# Mutating a helical minibinder against a hemerythrin-like protein

A histidine sits on one helix of the target site, with leucines on the neighboring turns and an arginine close by. The target is a hemerythrin-like domain-containing protein from Bradyrhizobium, and the binder is a 64-residue miniprotein with two helices. Every structure and binding outcome here is computed, not measured.

Target sequence: MIIDLLRREHRNIDLLLTVLERELQLFERGRRPDYEVIRAIISYFKVYPEVYHHPQEDLIFAKLTLRDPDAAATVGDLAREHADGADRLRRFAEAIDGVLADRELPRQEVGRIIRDFIVKERHHMMVEERDFFPAALKALLPQDWTEVASALTDHKDPLFSEAAEETFDALRAHILRLEQEAEAERHQVKL

Starting binder: DDEARARLEALFQELFRFMKKYDDSPDDDSPEDRRARRREFRRLLDAFFDALEEYVEQEERERR

A model of the two together, with the target as the first chain:
């Protein structure tokens, strides 16, 4: 059950990467993207993957390391991959701040930073779905899954509350709405 | 501690209510109104992010 939730969370992340890629394509063609959409996506990634999604994966990976160390070695250093992703997000956020502060940044460099973020995040999720999730499903025992679930629900942490879950769902929907508004405005200008 | 957690939870609720209200009323299309709503969204999102950083820093200090 937890793996199905993690796969759904990957689809949620990929949805916003697709929105970001649309805005990036405008930027690469010399057109102005909707920076509020981009900033909302940055804010989403600072919370949802880093604080909500990755801790669940880290708990499962610790169990995998105990149950099947060879499979864990094939998956690789998951914590390093998560830290690298956070570093890429920081560079992405800094590049956008620079553009908005009207600093003389090479546009090609900004575009490359954003594209690197998208490509690397998609690759990271693909490796998890190809290698990590199947290995965990094969190696972990029923009690391991129960212990992971219990570890996530032992505290009244605001980030794992029902309110937080509803807020993440609303935030994704709201970002999609902002993108739809941006597309509509672009179309109306040409008419 | 309890103050940082309460502030973060309150900002989750405020952000949620704002986004829900905005999304439920899409037909008000004056450019000024859309810009005002986008500014308020950013304000709430920035406040939420600030509260999150404070919460995470406090949790790290308490683990020491």
């Amino acid at each position: 059950m937890i793996i199905d939730l993690l796969r759904r969370e990957h689809r949620n992340i990929d949805l916003l990467l697709t929105v970001l890629e649309r805005e990036l394509q405008l930027f690469e063609r010399g057109r102005r993207p909707d920076y509020e959409v981009i900033r909302a996506i940055i804010s989403y990634f600072k919370v949802y993957p880093e604080v909500y999604h990755h801790p669940q994966e880290d708990l499962i990976f610790a169990k995998l390391t105990l149950r099947d160390p060879d499979a864990a070695a094939t998956v690789g250093d998951l914590a390093r991959e998560h830290a690298d992703g956070a570093d890429r997000l920081r560079r992405f956020a800094e590049a956008i701040d620079g553009v908005l502060a009207d600093r003389e940044l090479p546009r090609q460099e900004v575009g490359r930073i954003i594209r690197d973020f998208i490509v690397k995040e998609r690759h990271h999720m693909m490796v998890e779905e190809r290698d990590f999730f199947p290995a965990a499903l094969k190696a972990l025992l029923p009690q391991d899954w129960t212990e992971v679930a219990s570890a996530l629900t032992d505290h009244k942490d605001p980030l794992f509350s029902e309110a937080a879950e509803e807020t993440f769902d609303a935030l994704r929907a709201h970002i999609l709405r902002l993108e739809q508004e941006a597309e509509a405005e672009r179309h109306q200008v040409k008419l | 501690d309890d103050e940082a957690r309460a502030r973060l939870e309150a900002l989750f609720q405020e952000l949620f209510r704002f986004m829900k209200k905005y999304d439920d009323s899409p037909d008000d299309d004056s450019p000024e109104d859309r810009r005002a709503r986008r500014r308020e969204f950013r304000r709430l999102l920035d406040a939420f992010f600030d509260a999150l950083e404070e919460y995470v820093e406090q949790e790290e200090r308490e683990r020491r």

The histidine is the target's His174, flanked by Leu171 and Leu178. The binder's first helix runs from the target's Pro158 loop to His174, while its second also meets the target helix bearing Ala40 and Val47. Each trial mutates the parent, meaning the best design so far.

## The second helix and its neighbors

Trial 1 puts F49V in the binder: likely a far better binder than the parent. Phe49, on the second helix, touches only the target's Lys46, whereas valine also reaches Ser43. The binder's Leu45 gains the target's Leu171, and its Leu52 gains Val51, suggesting that the smaller side chain lets the helix settle closer. F49V is carried forward.

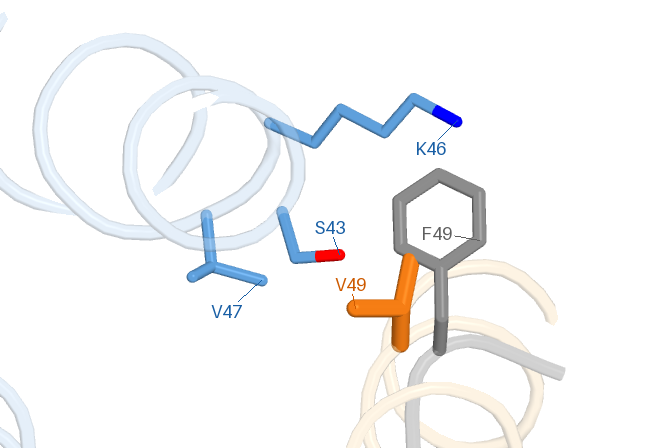
F49V beside the target's Ser43, Lys46 and Val47, with the old side chain gray, the new one orange and target residues blue. Only one of the repeated predictions is pictured each time, with dashes for its possible hydrogen bonds; the text goes by what most predictions agree on, which may be fewer bonds.

In trial 2, the S25E, R38S variant looks like a far worse binder in the prediction. Loop position 25 loses its backbone hydrogen bond to the target's Arg177. Arg38 forms salt bridges with the target's Asp34 and Glu181 and lies against Leu178, but serine only grazes Glu36. Uncovering Leu178 may be costly, though either mutation could be responsible. The parent stays.

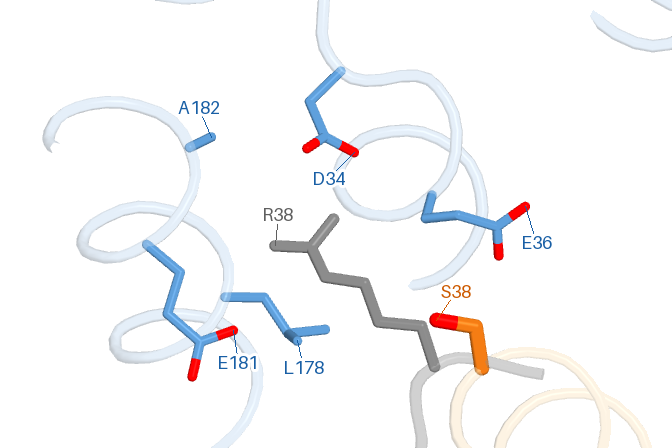
R38S with the target's Asp34, Glu36, Leu178 and Glu181.

Swapped into the parent in trial 3, Y22E, R34K, F41H and L52Y are predicted to impair binding severely. Glu22 pairs with the target's Arg177 but gives up His174 and Glu181, and Lys34 drops the salt bridge to Glu185. His41 hydrogen-bonds to the target's His174 but abandons Ala40, Leu171 and Leu178, while Tyr52 keeps only Val51. The new polar contacts seem a poor exchange for nonpolar packing, and none of these mutations is kept.

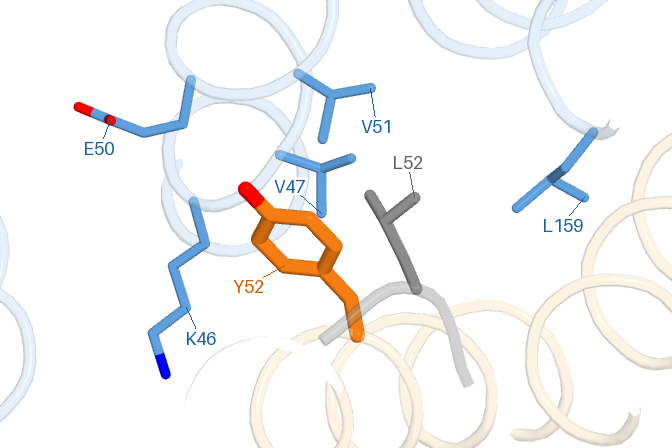
L52Y near the target's Val47, Val51 and Leu159.

## Around the target's Thr167 and Leu171

Trial 4 introduces F12T and E53H: likely a better binder than the parent. On the first helix, Thr12 keeps the target's Thr167 but lets go of Pro158 and Ala164. On the second, Glu53 hardly reaches the target's Lys46, whereas histidine rests against it and hydrogen-bonds to its backbone. The binder's Phe48 also shifts from the target's Val47 to Phe168. The credit cannot be divided, and both mutations enter the parent.

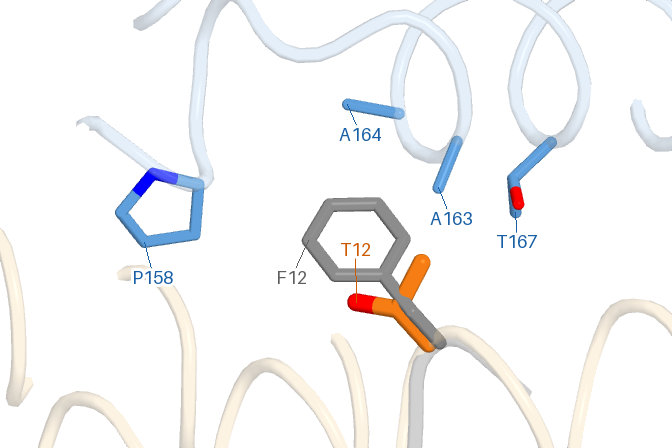
F12T with the target's Pro158, Ala163, Ala164 and Thr167.

The trial 5 variant, with L8I, R34G, F41Y and R42H, looks far worse as a predicted binder. No reliable complex emerges, so only the old contacts can be read: Leu8 on the target's Pro158, Arg34 with Glu185, Arg42 against Arg39, and Phe41 on Leu171, His174 and Leu178. A hydroxyl among those leucines could be unfavorable, as could a helix-weakening glycine. The parent is unchanged.

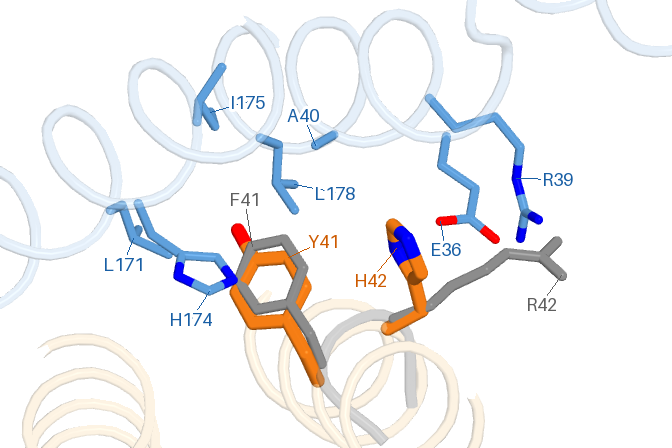
F41Y and R42H among the target's Arg39, Leu171, His174 and Leu178.

In trial 6, F16Y, Y22I, F41V and L45Q are predicted to weaken binding sharply. Tyr16 retains only the target's Glu166, and Ile22 just brushes Arg177. Val41 reaches the target's His174 but neither flanking leucine, while Gln45 loses Ala40 and sets a polar amide against Leu171. Thinner hydrophobic packing at binder positions 41 and 45 is a plausible cause. The set is dropped.

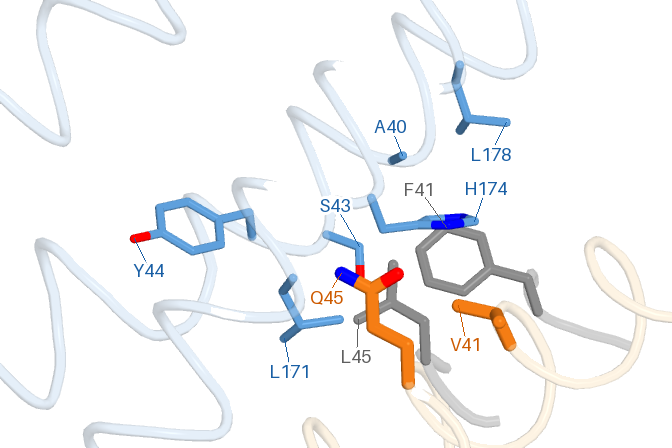
L45Q and F41V facing the target's Ala40, Ser43, Leu171, His174 and Leu178.

## Both flanks of the hydrophobic center

Trial 7 combines Y22I, R42F, L52V and R64Q: likely a better binder than the parent. Arg42 sits near the target's like-charged Arg39, and phenylalanine removes that repulsion while lying across Glu36, Arg39 and Ala40. Ile22 trades the hydrogen bond to the target's Glu181 for contact with Arg177, keeping His174. Val52 preserves leucine's partners, and position 64 stays off the interface. R42F offers the clearest rationale, but it is not tested alone, and all four are carried forward.

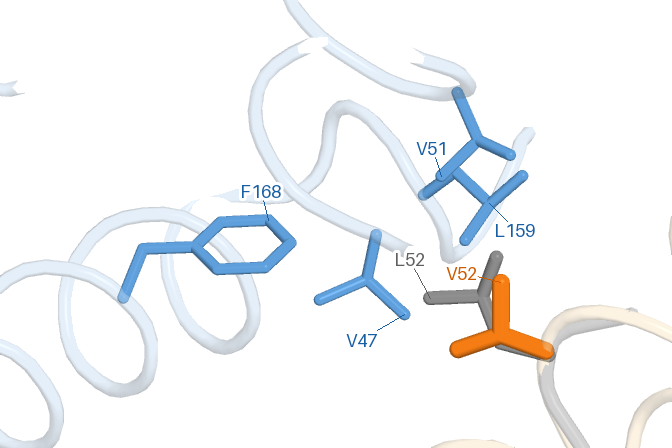
L52V with the target's Val47, Val51, Leu159 and Phe168.

In trial 8, the F48W, E57D variant looks like neither a better nor a worse binder in the model. Tryptophan adds the target's Val47 and Leu171 to the existing Phe168 contact, while position 57 has no lasting partner either way. The larger ring seems to fit without benefit, so the parent stands.

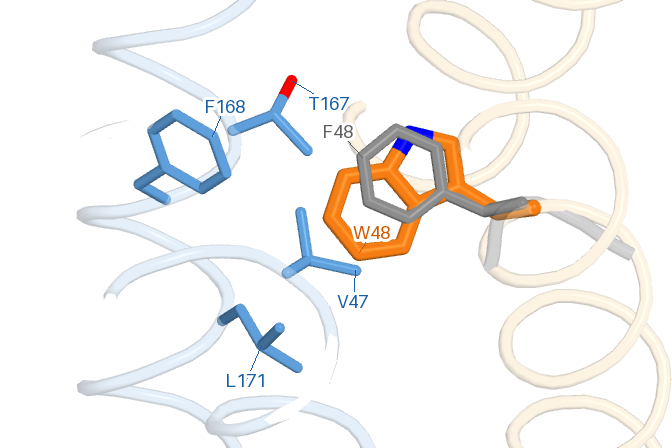
F48W with the target's Val47, Thr167, Phe168 and Leu171.

Swapped in for trial 9, F16H, M19L, R37Q and H53W leave predicted binding about the same. His16 loses the target's Ala170, while Leu19 matches methionine on Ala170, Leu171 and His174. Gln37 sheds both a salt bridge to the target's Glu181 and a repulsion from Arg177, which may cancel. Trp53 keeps the bond to the target's Lys46 backbone and now leans on Glu50 and Val51. None is adopted.

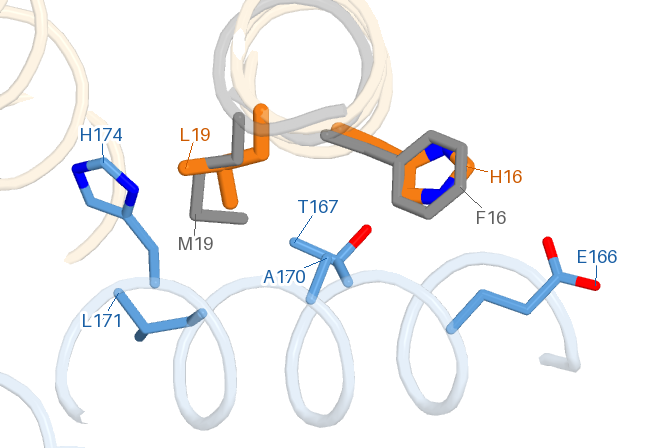
M19L and F16H along the target's Glu166, Thr167, Ala170, Leu171 and His174.

Trial 10 tests F48W alone: likely on par with the parent. The indole again spans the target's Val47, Phe168 and Leu171, so a wider footprint does not by itself improve the prediction. Phe48 remains.

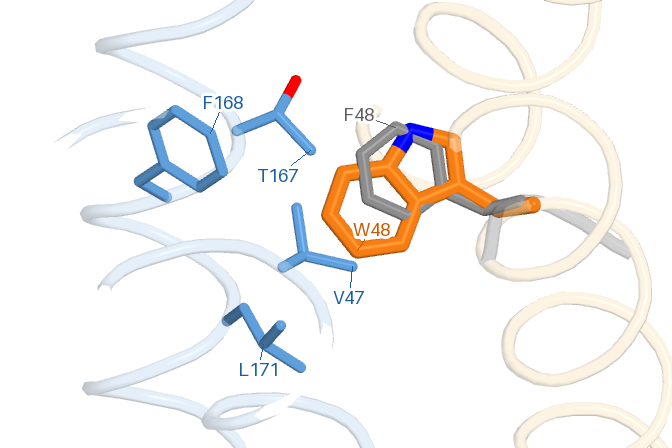
F48W between the target's Val47, Phe168 and Leu171.

## The charged rim and the first helix

In trial 11, the R38L variant looks no better and no worse as a predicted binder. Leucine forfeits the salt bridges to the target's Asp34, Glu36 and Glu181 but still rests on Glu36 and Leu178, and the binder's Arg34 picks up Glu181. Set beside the serine of trial 2, this suggests that side-chain bulk matters more here than charge. Arg38 stays.

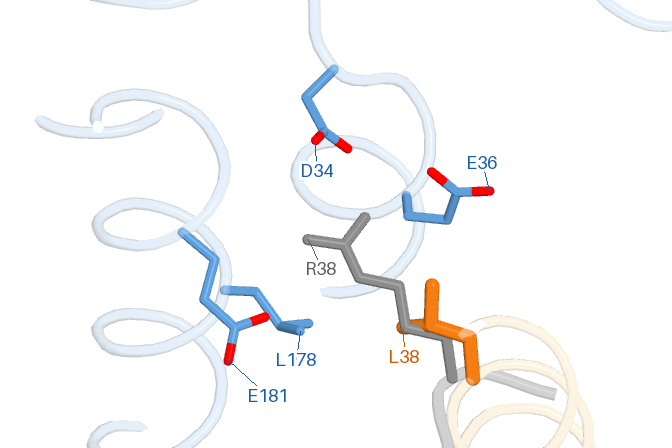
R38L with the target's Asp34, Glu36, Leu178 and Glu181.

Swapped into the parent in trial 12, D23Y has little effect on predicted binding. Asp23 hydrogen-bonds to the target's His174 and pairs with Arg177, whereas tyrosine finds no stable partner. These polar contacts apparently add little, perhaps because water competes for them. The parent keeps Asp23.

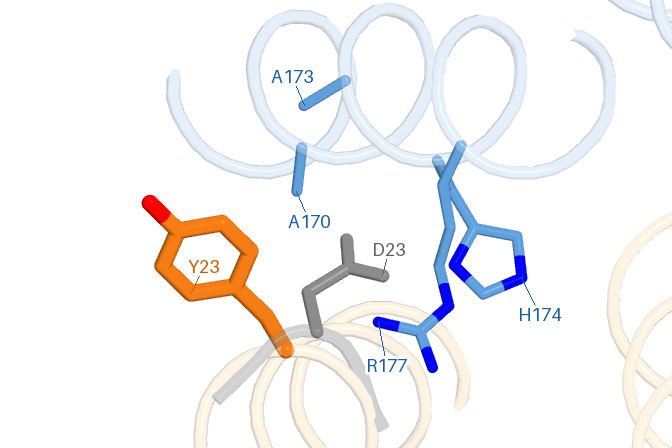
D23Y near the target's Ala170, Ala173, His174 and Arg177.

Trial 13 pairs F16Y with E59K: likely level with the parent. Tyr16 keeps phenylalanine's contacts with the target's Glu166, Thr167 and Ala170. Position 59, previously unengaged, forms a salt bridge with the target's Asp157 to no evident advantage. Neither is kept, though F16Y now seems an unlikely sole cause of the loss in trial 6.

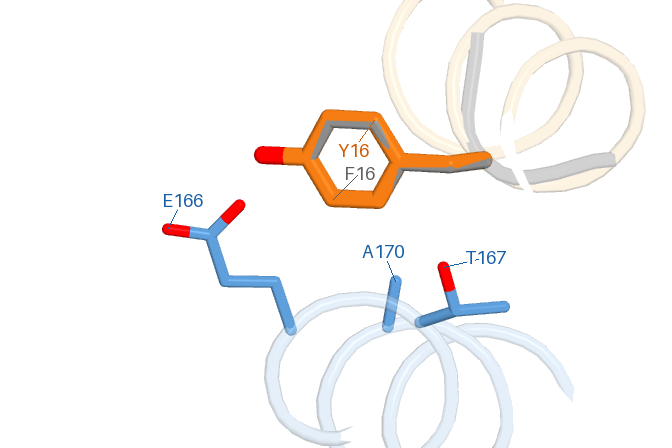
F16Y against the target's Glu166, Thr167 and Ala170.

## The groove and the target's Pro158 loop

The trial 14 variant, carrying D27L, R37T, L45R and Y55D, looks like a far worse binder, with no dependable complex predicted. In the parent, Asp27 pairs with the target's Arg177, and Arg37 with Glu181. Arginine at 45 would bury a charge where leucine meets the target's Ala40, Ser43 and Leu171. Aspartate at 55 would remove a ring from the target's Pro158 and Leu159 and face the like-charged Asp157. Either could explain the result, and the parent stays.

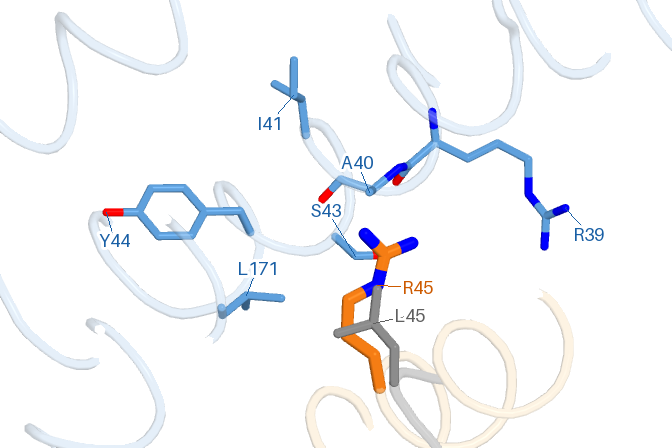
L45R, laid onto the parent's pose, with the target's Ala40, Ser43, Tyr44 and Leu171.

In trial 15, T12M, K20M, D23M and V52A together leave expected binding about where it is. Met12 extends from the target's Thr167 to Pro158, Ala163 and Ala164, while Ala52 only skims Val47 and Leu159. Met20 loses a faint touch on the target's Ala170, and Met23 gives up the bonds to His174 and Arg177. Gains and losses may offset each other, and nothing is carried forward.

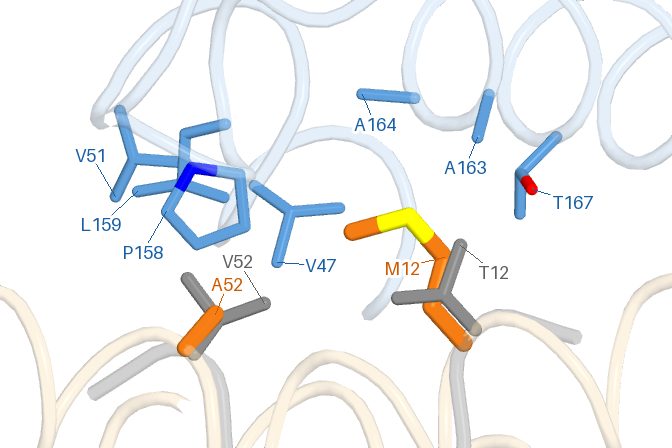
T12M and V52A with the target's Val47, Val51, Pro158, Leu159, Ala164 and Thr167.

Trial 16 brings L8I, D27N, R34Q and F41S: likely a far poorer binder than the parent. The model cannot place this variant with confidence. The mutations remove the charges that pair with the target's Arg177 and Glu185, and reshape the side chain on Pro158 and Leu159. Serine is also too small to cover the target's Leu171, His174 and Leu178 as Phe41 does, which may matter most. The parent is retained.

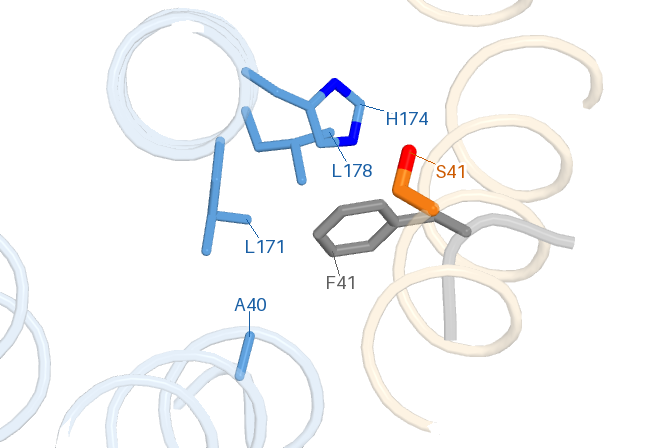
F41S facing the target's Ala40, Leu171, His174 and Leu178.

## What the target wants

The best design comes from trial 7 and carries F12T, Y22I, R42F, F49V, L52V, E53H and R64Q. Its interface is modelled with confidence, and it is predicted to bind far better than the starting design.

Final binder: DDEARARLEALTQELFRFMKKIDDSPDDDSPEDRRARRREFFRLLDAFVDAVHEYVEQEERERQ

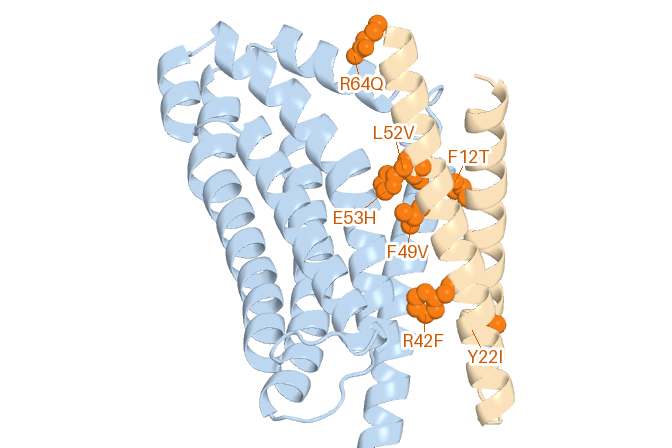
The final complex, with the target pale blue, the binder pale orange and side chains that differ from the start as orange spheres.

The predictions favor a hydrophobic center, with the binder's Phe41 over the target's Leu171, His174 and Leu178, and its Leu45 between Ala40 and Leu171. Every variant altering either position fares far worse, although always alongside other mutations. The clearest single gain is valine in place of phenylalanine at binder position 49.

Around that center, the predictions support an aromatic at binder position 48 against the target's Phe168, methionine or leucine at 19, and arginine or leucine at 38 to cover Leu178. With less certainty, they favor a nonpolar residue at 42 beside the target's Arg39, a small aliphatic one at 52, and keeping Tyr55 on the Pro158 loop.

Binder positions 12, 16, 23 and 53 appear tolerant, and individual salt bridges at the rim tend to change little. The main things to avoid are shrinking position 41, putting polar or charged groups at 41 or 45, and crowding position 49.